Engineer: The target is the Peptidase S53 activation domain-containing protein from Hypoxylon, and the binder is a minibinder.
Target sequence: MKVSLSIGVSLFAYHAYAASPNHMRADVSPPIYILQTTQPAANAIGKALDTLGYSRQDPRPDPSMQRASFNTYVEVSGAQFANISRSHAGAKFILPRVSPQLMAEEDLASLASILAAEDRVSEGFLELDALAVEQAVQAENWVSLCSFLGMGYSTVERLGLWHFPK
Starting binder sequence: SELRAKSEEALERVVALLDELEEILEKDRDPERIEEIARELEKISPELARVARSMVRRLFRGEGVTPEDIRMIVLAQFEIEASQ

A model of the two together, with the target as the first chain:
Amino acid sequence: MKVSLSIGVSLFAYHAYAASPNHMRADVSPPIYILQTTQPAANAIGKALDTLGYSRQDPRPDPSMQRASFNTYVEVSGAQFANISRSHAGAKFILPRVSPQLMAEEDLASLASILAAEDRVSEGFLELDALAVEQAVQAENWVSLCSFLGMGYSTVERLGLWHFPK
Amino acid sequence: SELRAKSEEALERVVALLDELEEILEKDRDPERIEEIARELEKISPELARVARSMVRRLFRGEGVTPEDIRMIVLAQFEIEASQ
């Protein structure tokens, strides 16, 4: 069972435990990187990760130096995809799928840069149509996201994940 | 300058290839001819070819990509490279 939250109690126990000089830090990982295409699509994915117990980090000036921690995510410019993927082997990226016609010029350039980068074709790369209105697509988004994060299929049933956030 | 002249010539070639690609995608979607276009783009820049192939794949998957979207995004990649 994933404790989606006793935030107060879990956080206290985490701090006391993390002060121990052992290998507990080997369990931390880089954040999940949400690649910015449009703000509403990135927000929807962030809300989905919040529901799954992830915590948002603020972006660093150099996103390739983002701090590893427990189950975190950060929104980054798509222009940073190539640098981050080279700097962090095993980094996971989520690209919010949107029509290029709906994107601002700077976001289009970021998308072009993402698509040009060879590293995007890996198991650590997920595309989601985060703003789809069709119920079937919304449910598929949850299944795809949970699978991508290595969560059990029962997570979808246990949390009642039928509608993807907006 | 030679760099400026090469950039203008490259842009003309890219536009011509994208015009042909759009016509192919709107009509018979011949996979062999599409790949020939991608290879010609690759001679100009490997990144242009990667972007084009990725967007064509999305179009074939029914992911809401139009031939005009492909033109827009490939030209965006060209602009990135030309500005460097």
Structures and outcomes alike are computed here, from modelled complexes judged at their interface, and nothing has been measured. First change: does Ser54Ala weaken binding?

Analyst: No, it is predicted to strengthen it, by a large margin, so Ala54 is carried forward. Position 54 sits in the binder's third helix, and both serine and alanine pack against the target's Leu115. Alanine probably suits that greasy neighbor better because it lacks serine's polar hydroxyl. Nearby, the binder's Ile73 trades contact with target Leu108 for contact with Pro100.

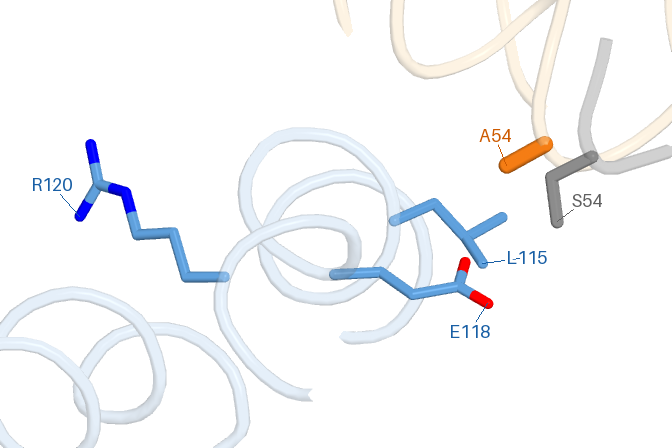
Close-up of Ser54Ala, with the old side chain in gray, the new one in orange and target residues Leu115, Glu118 and Arg120 in blue. In every panel, a dashed line is a polar contact in that particular model; the description keeps to bonds found in a majority of the models.

Engineer: With Ala54 in place, take Arg50Phe together with Ile80Arg. What is your best estimate: does the pair strengthen, weaken or preserve binding?

Analyst: Weakens, by this estimate, and heavily; both changes are dropped. Arg50, in helix 3, packs on the target's Ala116, and in the starting model it also hydrogen-bonds to that residue's backbone. Ile80, in helix 4, packs on target Ala109. The variant has no reliable modelled placement, so its new contacts can't be read. Putting a charge where Ile80 met a small nonpolar residue may contribute, but the pair can't be separated.

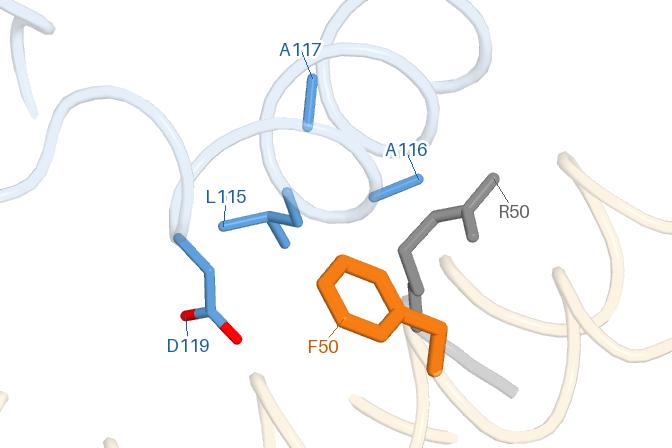
Close-up of Arg50Phe, with target residues Leu115, Ala116, Ala117 and Asp119.

Engineer: Now Ile70Val alone, in helix 4. Is it better, worse or the same as the running best for binding the target?

Analyst: Worse, and far worse, in the predictions, so Ile70 stays. Neither side chain has a steady contact with the target. The one recorded loss is next door, where the binder's Asp69 no longer hydrogen-bonds to target Gln101. That may matter, but it hardly accounts for so large a drop.

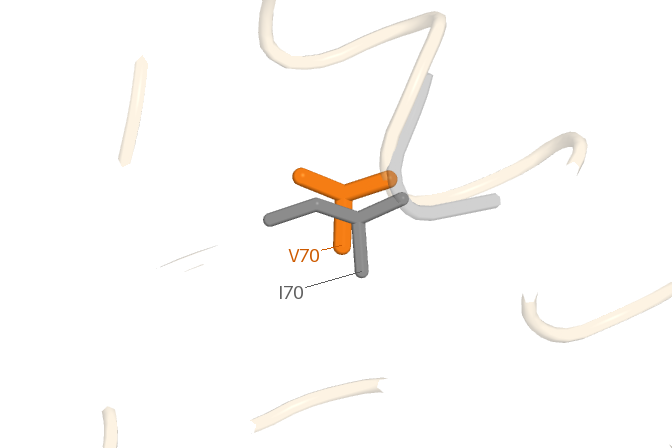
Close-up of Ile70Val, with no target residue near enough to be drawn.

Engineer: Next, Val51Phe with Arg61Ser, both in helix 3. In which direction does predicted affinity shift?

Analyst: Downward, by a lot; the running best is unchanged. Val51 packs on the target's Leu115 and Ala116, while Arg61 has no steady target contact. The model can't place the variant with confidence. Phenylalanine may be too bulky for the space valine fills, though this pair doesn't isolate it.

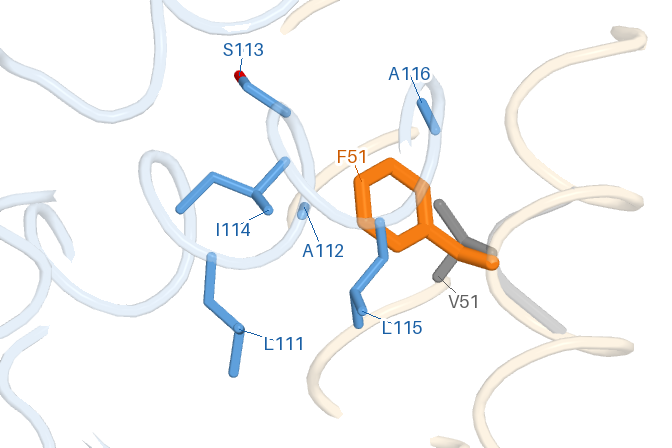
Close-up of Val51Phe, laid onto the earlier design's pose, with target residues Leu111, Ala112, Ser113, Ile114, Leu115 and Ala116.

Engineer: Ala54Leu plus Arg58His: good idea or bad idea for binding?

Analyst: Bad idea; predicted binding drops sharply, and neither change is kept. Ala54 packs on target Leu115, and Arg58 forms salt bridges with target Glu118 and Glu127. No dependable pose emerges for the pair. Histidine is a less reliable positive charge than arginine, which may be part of the problem, but the larger leucine could be too.

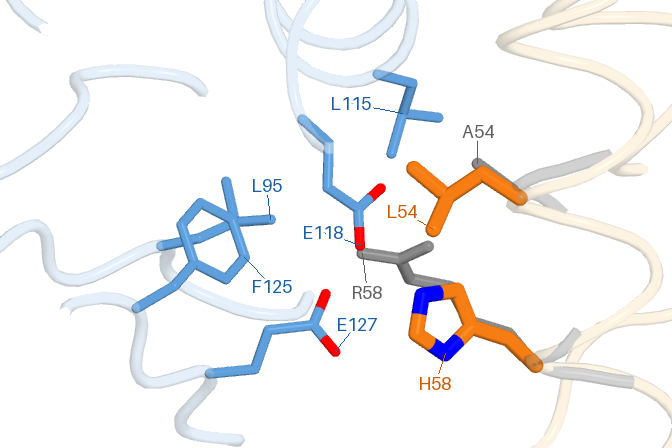
Close-up of Arg58His and Ala54Leu, laid onto the earlier design's pose, with target residues Leu95, Leu115, Glu118, Phe125 and Glu127.

Engineer: Does Leu59Phe, also in helix 3, weaken binding?

Analyst: Yes, the predictions say it does, and strongly, so Leu59 remains. Neither leucine nor phenylalanine has a steady contact with the target, so the contacts don't explain the result. The bulkier ring might disturb the binder itself, but that is only a guess.

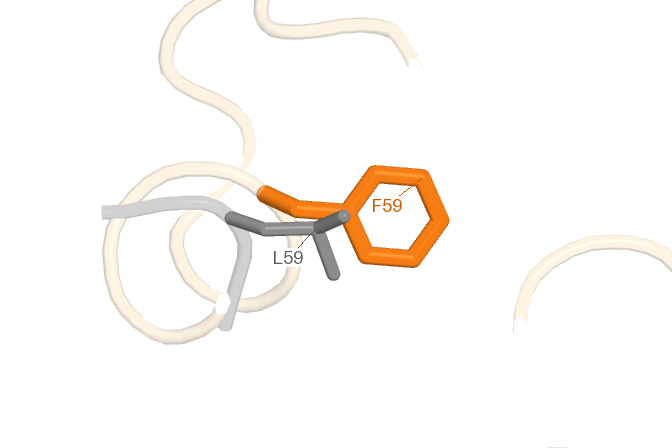
Close-up of Leu59Phe, with no target residue near enough to be drawn.

Engineer: Then Glu23Asp in helix 1 with Ile73Val in helix 4. Does your best estimate have them strengthening, weakening or preserving binding?

Analyst: Strengthening, by this estimate, and plainly; both changes join the running best. Position 23 doesn't steadily touch the target before or after. At position 73, valine keeps all of isoleucine's contacts, packing on the target's Pro100, Leu111 and Ala112. The contacts therefore don't show where the gain comes from, or which change brings it.

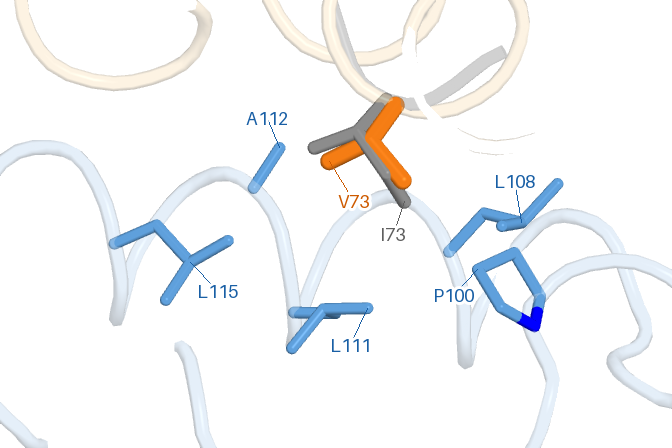
Close-up of Ile73Val, with target residues Pro100, Leu108, Leu111, Ala112 and Leu115.

Engineer: Building on Asp23 and Val73, is the Phe60Glu and Gln77Arg variant better, worse or the same?

Analyst: Much worse, as predicted, and it is set aside. Phe60, in helix 3, has no steady contact with the target. Gln77, in helix 4, only grazes target residues Ala112, Ser113 and Ala116. The variant can't be placed reliably. Swapping a large nonpolar side chain for a charged one at position 60 may upset the binder's own structure, but arginine at 77 can't be ruled out as the cause.

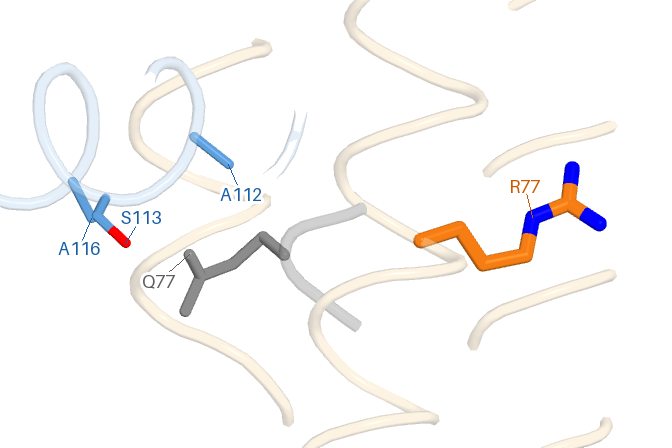
Close-up of Gln77Arg, laid onto the earlier design's pose, with target residues Ala112, Ser113 and Ala116.

Engineer: Glu63Asp, in the loop before helix 4, with Val73Ile, which restores the original residue there. Which way does affinity go?

Analyst: Neither way; it is predicted to stay about the same, and the running best keeps Glu63 and Val73. Either acid at 63 packs on and salt-bridges target Arg97, while sitting uncomfortably near the like-charged Glu127. Valine and isoleucine touch the same target residues. Arg61 gains a salt bridge with Glu127, with no visible net benefit. The matching contacts fit the flat outcome.

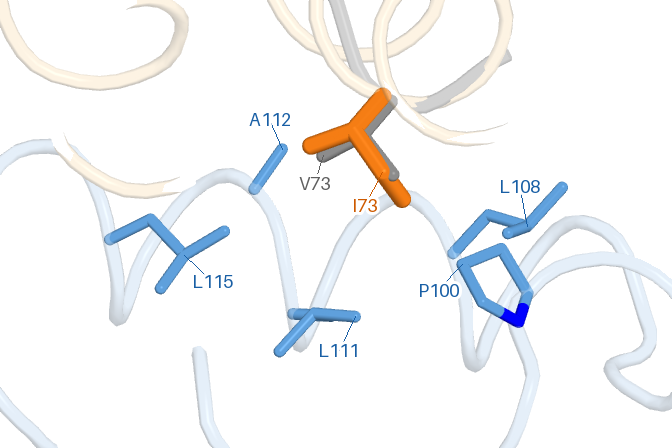
Close-up of Val73Ile, with target residues Pro100, Leu108, Leu111, Ala112 and Leu115.

Engineer: Ala76Leu and Ile80Leu, both in helix 4: good or bad for binding?

Analyst: Bad, with a large predicted drop, so both original residues stay. Ala76 packs on the target's Leu108 and Ile80 on its Ala109. With leucine at both positions, no trustworthy pose is found. The added bulk at 76 may crowd the interface, though the change at 80 could also be responsible.

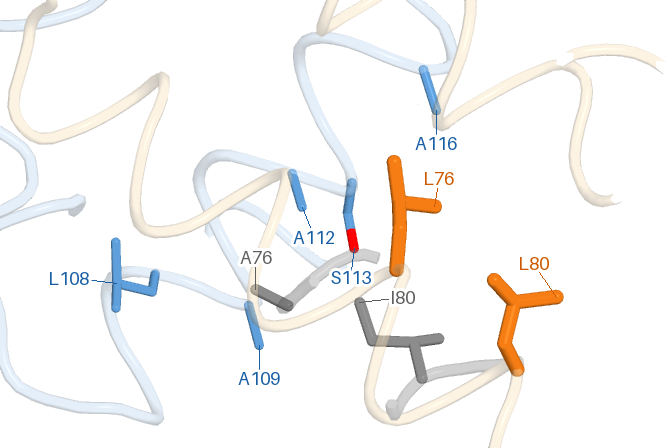
Close-up of Ile80Leu and Ala76Leu, laid onto the earlier design's pose, with target residues Leu108, Ala109, Ala112, Ser113 and Ala116.

Engineer: Does pairing Asp69Ile with Ile80Gly weaken binding?

Analyst: Yes, severely, according to the predictions; neither is adopted. Asp69, in helix 4, packs on target Pro100 and hydrogen-bonds to Gln101, a bond isoleucine's side chain can't make. Glycine at 80 also removes the side chain that packs on Ala109. Either loss could hurt, and the model gives no firm pose to help choose between them.

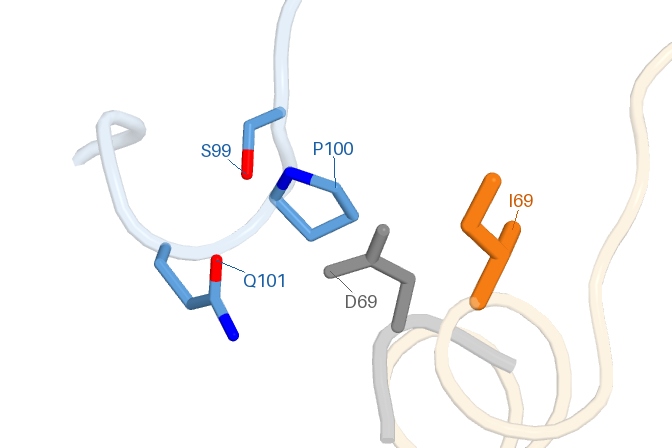
Close-up of Asp69Ile, with target residues Ser99, Pro100 and Gln101.

Engineer: For Glu47Ile with Val51Trp, in helix 3, would you estimate stronger, weaker or preserved binding?

Analyst: Weaker, by this estimate, and by a wide margin; the running best stands. Glu47 packs on target Ala116, and Val51 on Leu115 and Ala116. The variant's placement is too uncertain to interpret. Tryptophan is far larger than valine, so crowding is a plausible cause, but Glu47Ile changes at the same time.

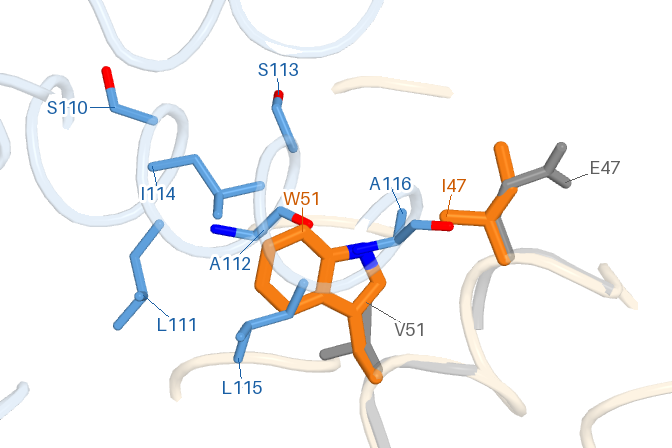
Close-up of Val51Trp and Glu47Ile, laid onto the earlier design's pose, with target residues Ser110, Leu111, Ala112, Ser113, Ile114, Leu115 and Ala116.

Engineer: Glu47Asp with Glu63Tyr: better, worse or the same as the running best?

Analyst: Better, in the predictions, and both changes are carried forward. Asp47 still packs on target Ala116. Tyr63 gives up glutamate's salt bridge with Arg97 but packs on both Arg97 and Glu127. Removing the negative charge beside Glu127 probably helps, although the two changes aren't tested apart.

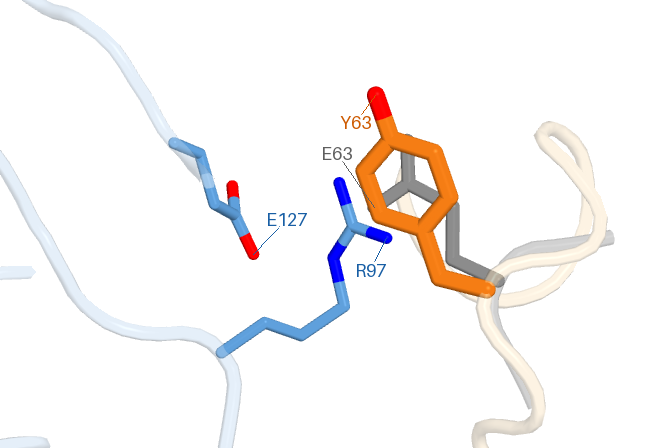
Close-up of Glu63Tyr, with target residues Arg97 and Glu127.

Engineer: From that new running best, take Arg58Trp and Tyr63Trp. Which direction does affinity move?

Analyst: Downward, by prediction; Arg58 and Tyr63 stay. This happens despite more contacts. Trp58 packs on target Leu95, Arg97 and Glu127 and hydrogen-bonds to Glu127. Trp63 packs on Arg97, Glu127, Leu128 and Asp129, and its backbone hydrogen-bonds to Arg97. Arg57 and Arg61 pick up salt bridges with Glu127, but Arg58's salt bridge with Glu118 goes unreplaced, which may be the cost.

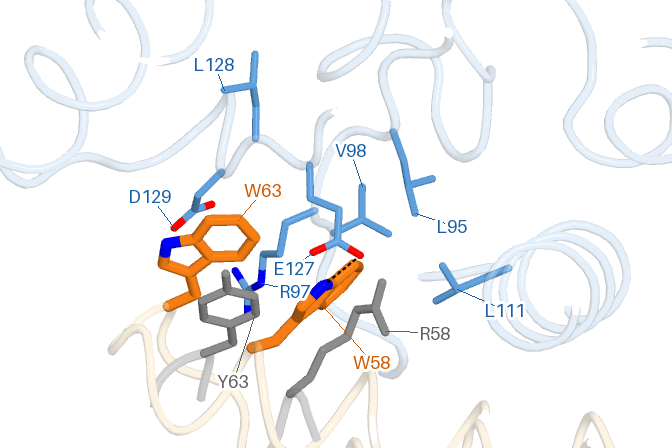
Close-up of Arg58Trp and Tyr63Trp, with target residues Leu95, Arg97, Val98, Leu111, Glu127, Leu128 and Asp129.

Engineer: Ala76Leu again, this time with Gln77Met. Good idea or bad?

Analyst: Bad idea; predicted binding falls, and the pair is dropped. Leu76 packs on target Ala109 as well as Leu108, and Met77 packs on Ala112 where glutamine made only marginal contact. Meanwhile, Val73 loses its contact with target Leu111. The larger side chains may gain their own contacts at a neighbor's expense.

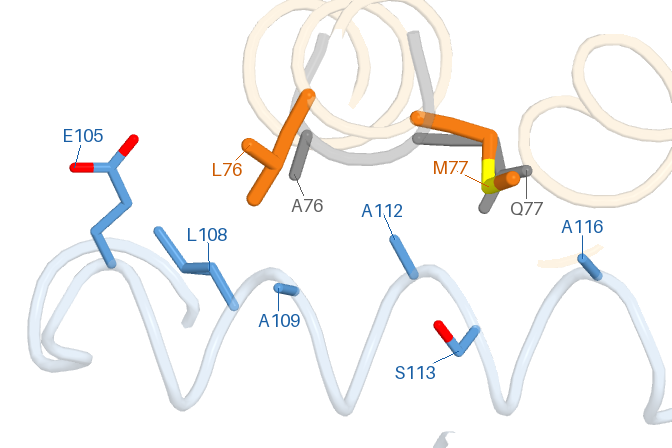
Close-up of Ala76Leu and Gln77Met, with target residues Glu105, Leu108, Ala109, Ala112, Ser113 and Ala116.

Engineer: Does Tyr63His with Asp69Pro weaken binding?

Analyst: Yes, it is expected to, so Tyr63 and Asp69 remain. His63 packs on and hydrogen-bonds to target Arg97 but loses tyrosine's contact with Glu127. Pro69 packs on Pro100 and Gln101 without aspartate's hydrogen bond to Gln101. Val51 gains contact with Ala112. The lost polar contact at 69 may outweigh the gains, but the pair leaves that open.

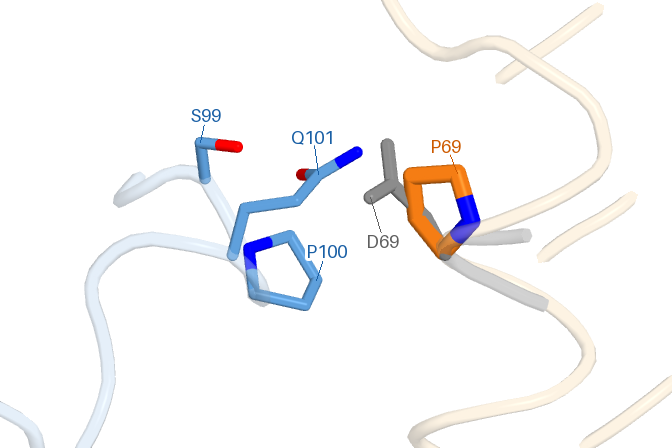
Close-up of Asp69Pro, with target residues Ser99, Pro100 and Gln101.

Engineer: Arg58Lys alone keeps the positive charge. Strengthens, weakens or preserves?

Analyst: Weakens, by this estimate, and Arg58 stays. Lys58 keeps the salt bridge with target Glu127 and gains packing on Leu115, but loses the salt bridge with Glu118 and the packing on Glu127. As the only change, it ties the predicted loss to this position: positive charge alone doesn't seem to be enough.

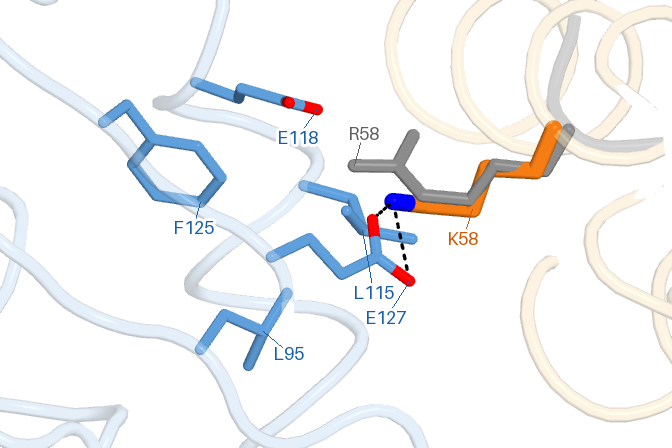
Close-up of Arg58Lys, with target residues Leu95, Leu115, Glu118, Phe125 and Glu127.

Engineer: And is Asp69Asn with Ala76Leu better, worse or the same?

Analyst: Worse, by prediction, so neither is kept. Asn69 preserves aspartate's packing on Pro100 and hydrogen bond to Gln101. Leu76 packs on target Glu105, Leu108 and Ala109. Arg50 gains a salt bridge with Asp119, and Val65 reaches Pro100. Against that, Met72 loses Pro100 and Gln101, and Arg58 no longer packs on Glu127. Those losses may outweigh the added contacts.

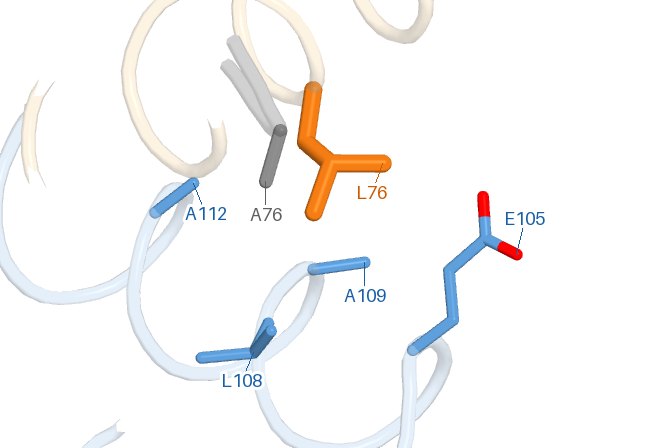
Close-up of Ala76Leu, with target residues Glu105, Leu108, Ala109 and Ala112.

Engineer: Which design stands as the overall best, and what does this target want from a binder?

Analyst: The overall best carries Glu23Asp, Glu47Asp, Ser54Ala, Glu63Tyr and Ile73Val, and is predicted to bind far better than the start.
Final binder sequence: SELRAKSEEALERVVALLDELEDILEKDRDPERIEEIARELEKISPDLARVARAMVRRLFRGYGVTPEDIRMVVLAQFEIEASQ

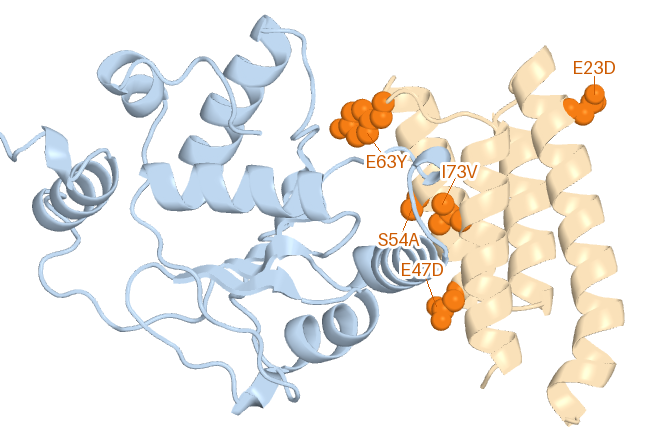
The whole final complex, with the target in pale blue, the binder in pale orange and the side chains that differ from the start as orange spheres.

Engineer: And the lessons, position by position?

Analyst: The predictions favor small, nonpolar side chains in helix 3 facing target Leu115 and Ala116: alanine at 54 and valine at 51. Larger replacements at both fail, though always alongside another change. Arg58 is the clearest charged position. It pairs with Glu118 and Glu127, and even lysine is predicted to be worse.

At 63, tyrosine beside Arg97 and Glu127 looks best, with the caveat that it arrives together with Asp47; tryptophan and histidine do worse in pairs. Asp69 is worth keeping for Pro100 and Gln101. In helix 4, valine and isoleucine look nearly interchangeable at 73, Ile80 suits Ala109, and Ala76 should stay small, since leucine there fares worse in every pairing.

Avoid judging a change by added contacts alone, because several variants gain them and still lose predicted affinity. Leave Leu59 and Ile70 alone as well: neither steadily touches the target, yet changing either one by itself is predicted to be very costly.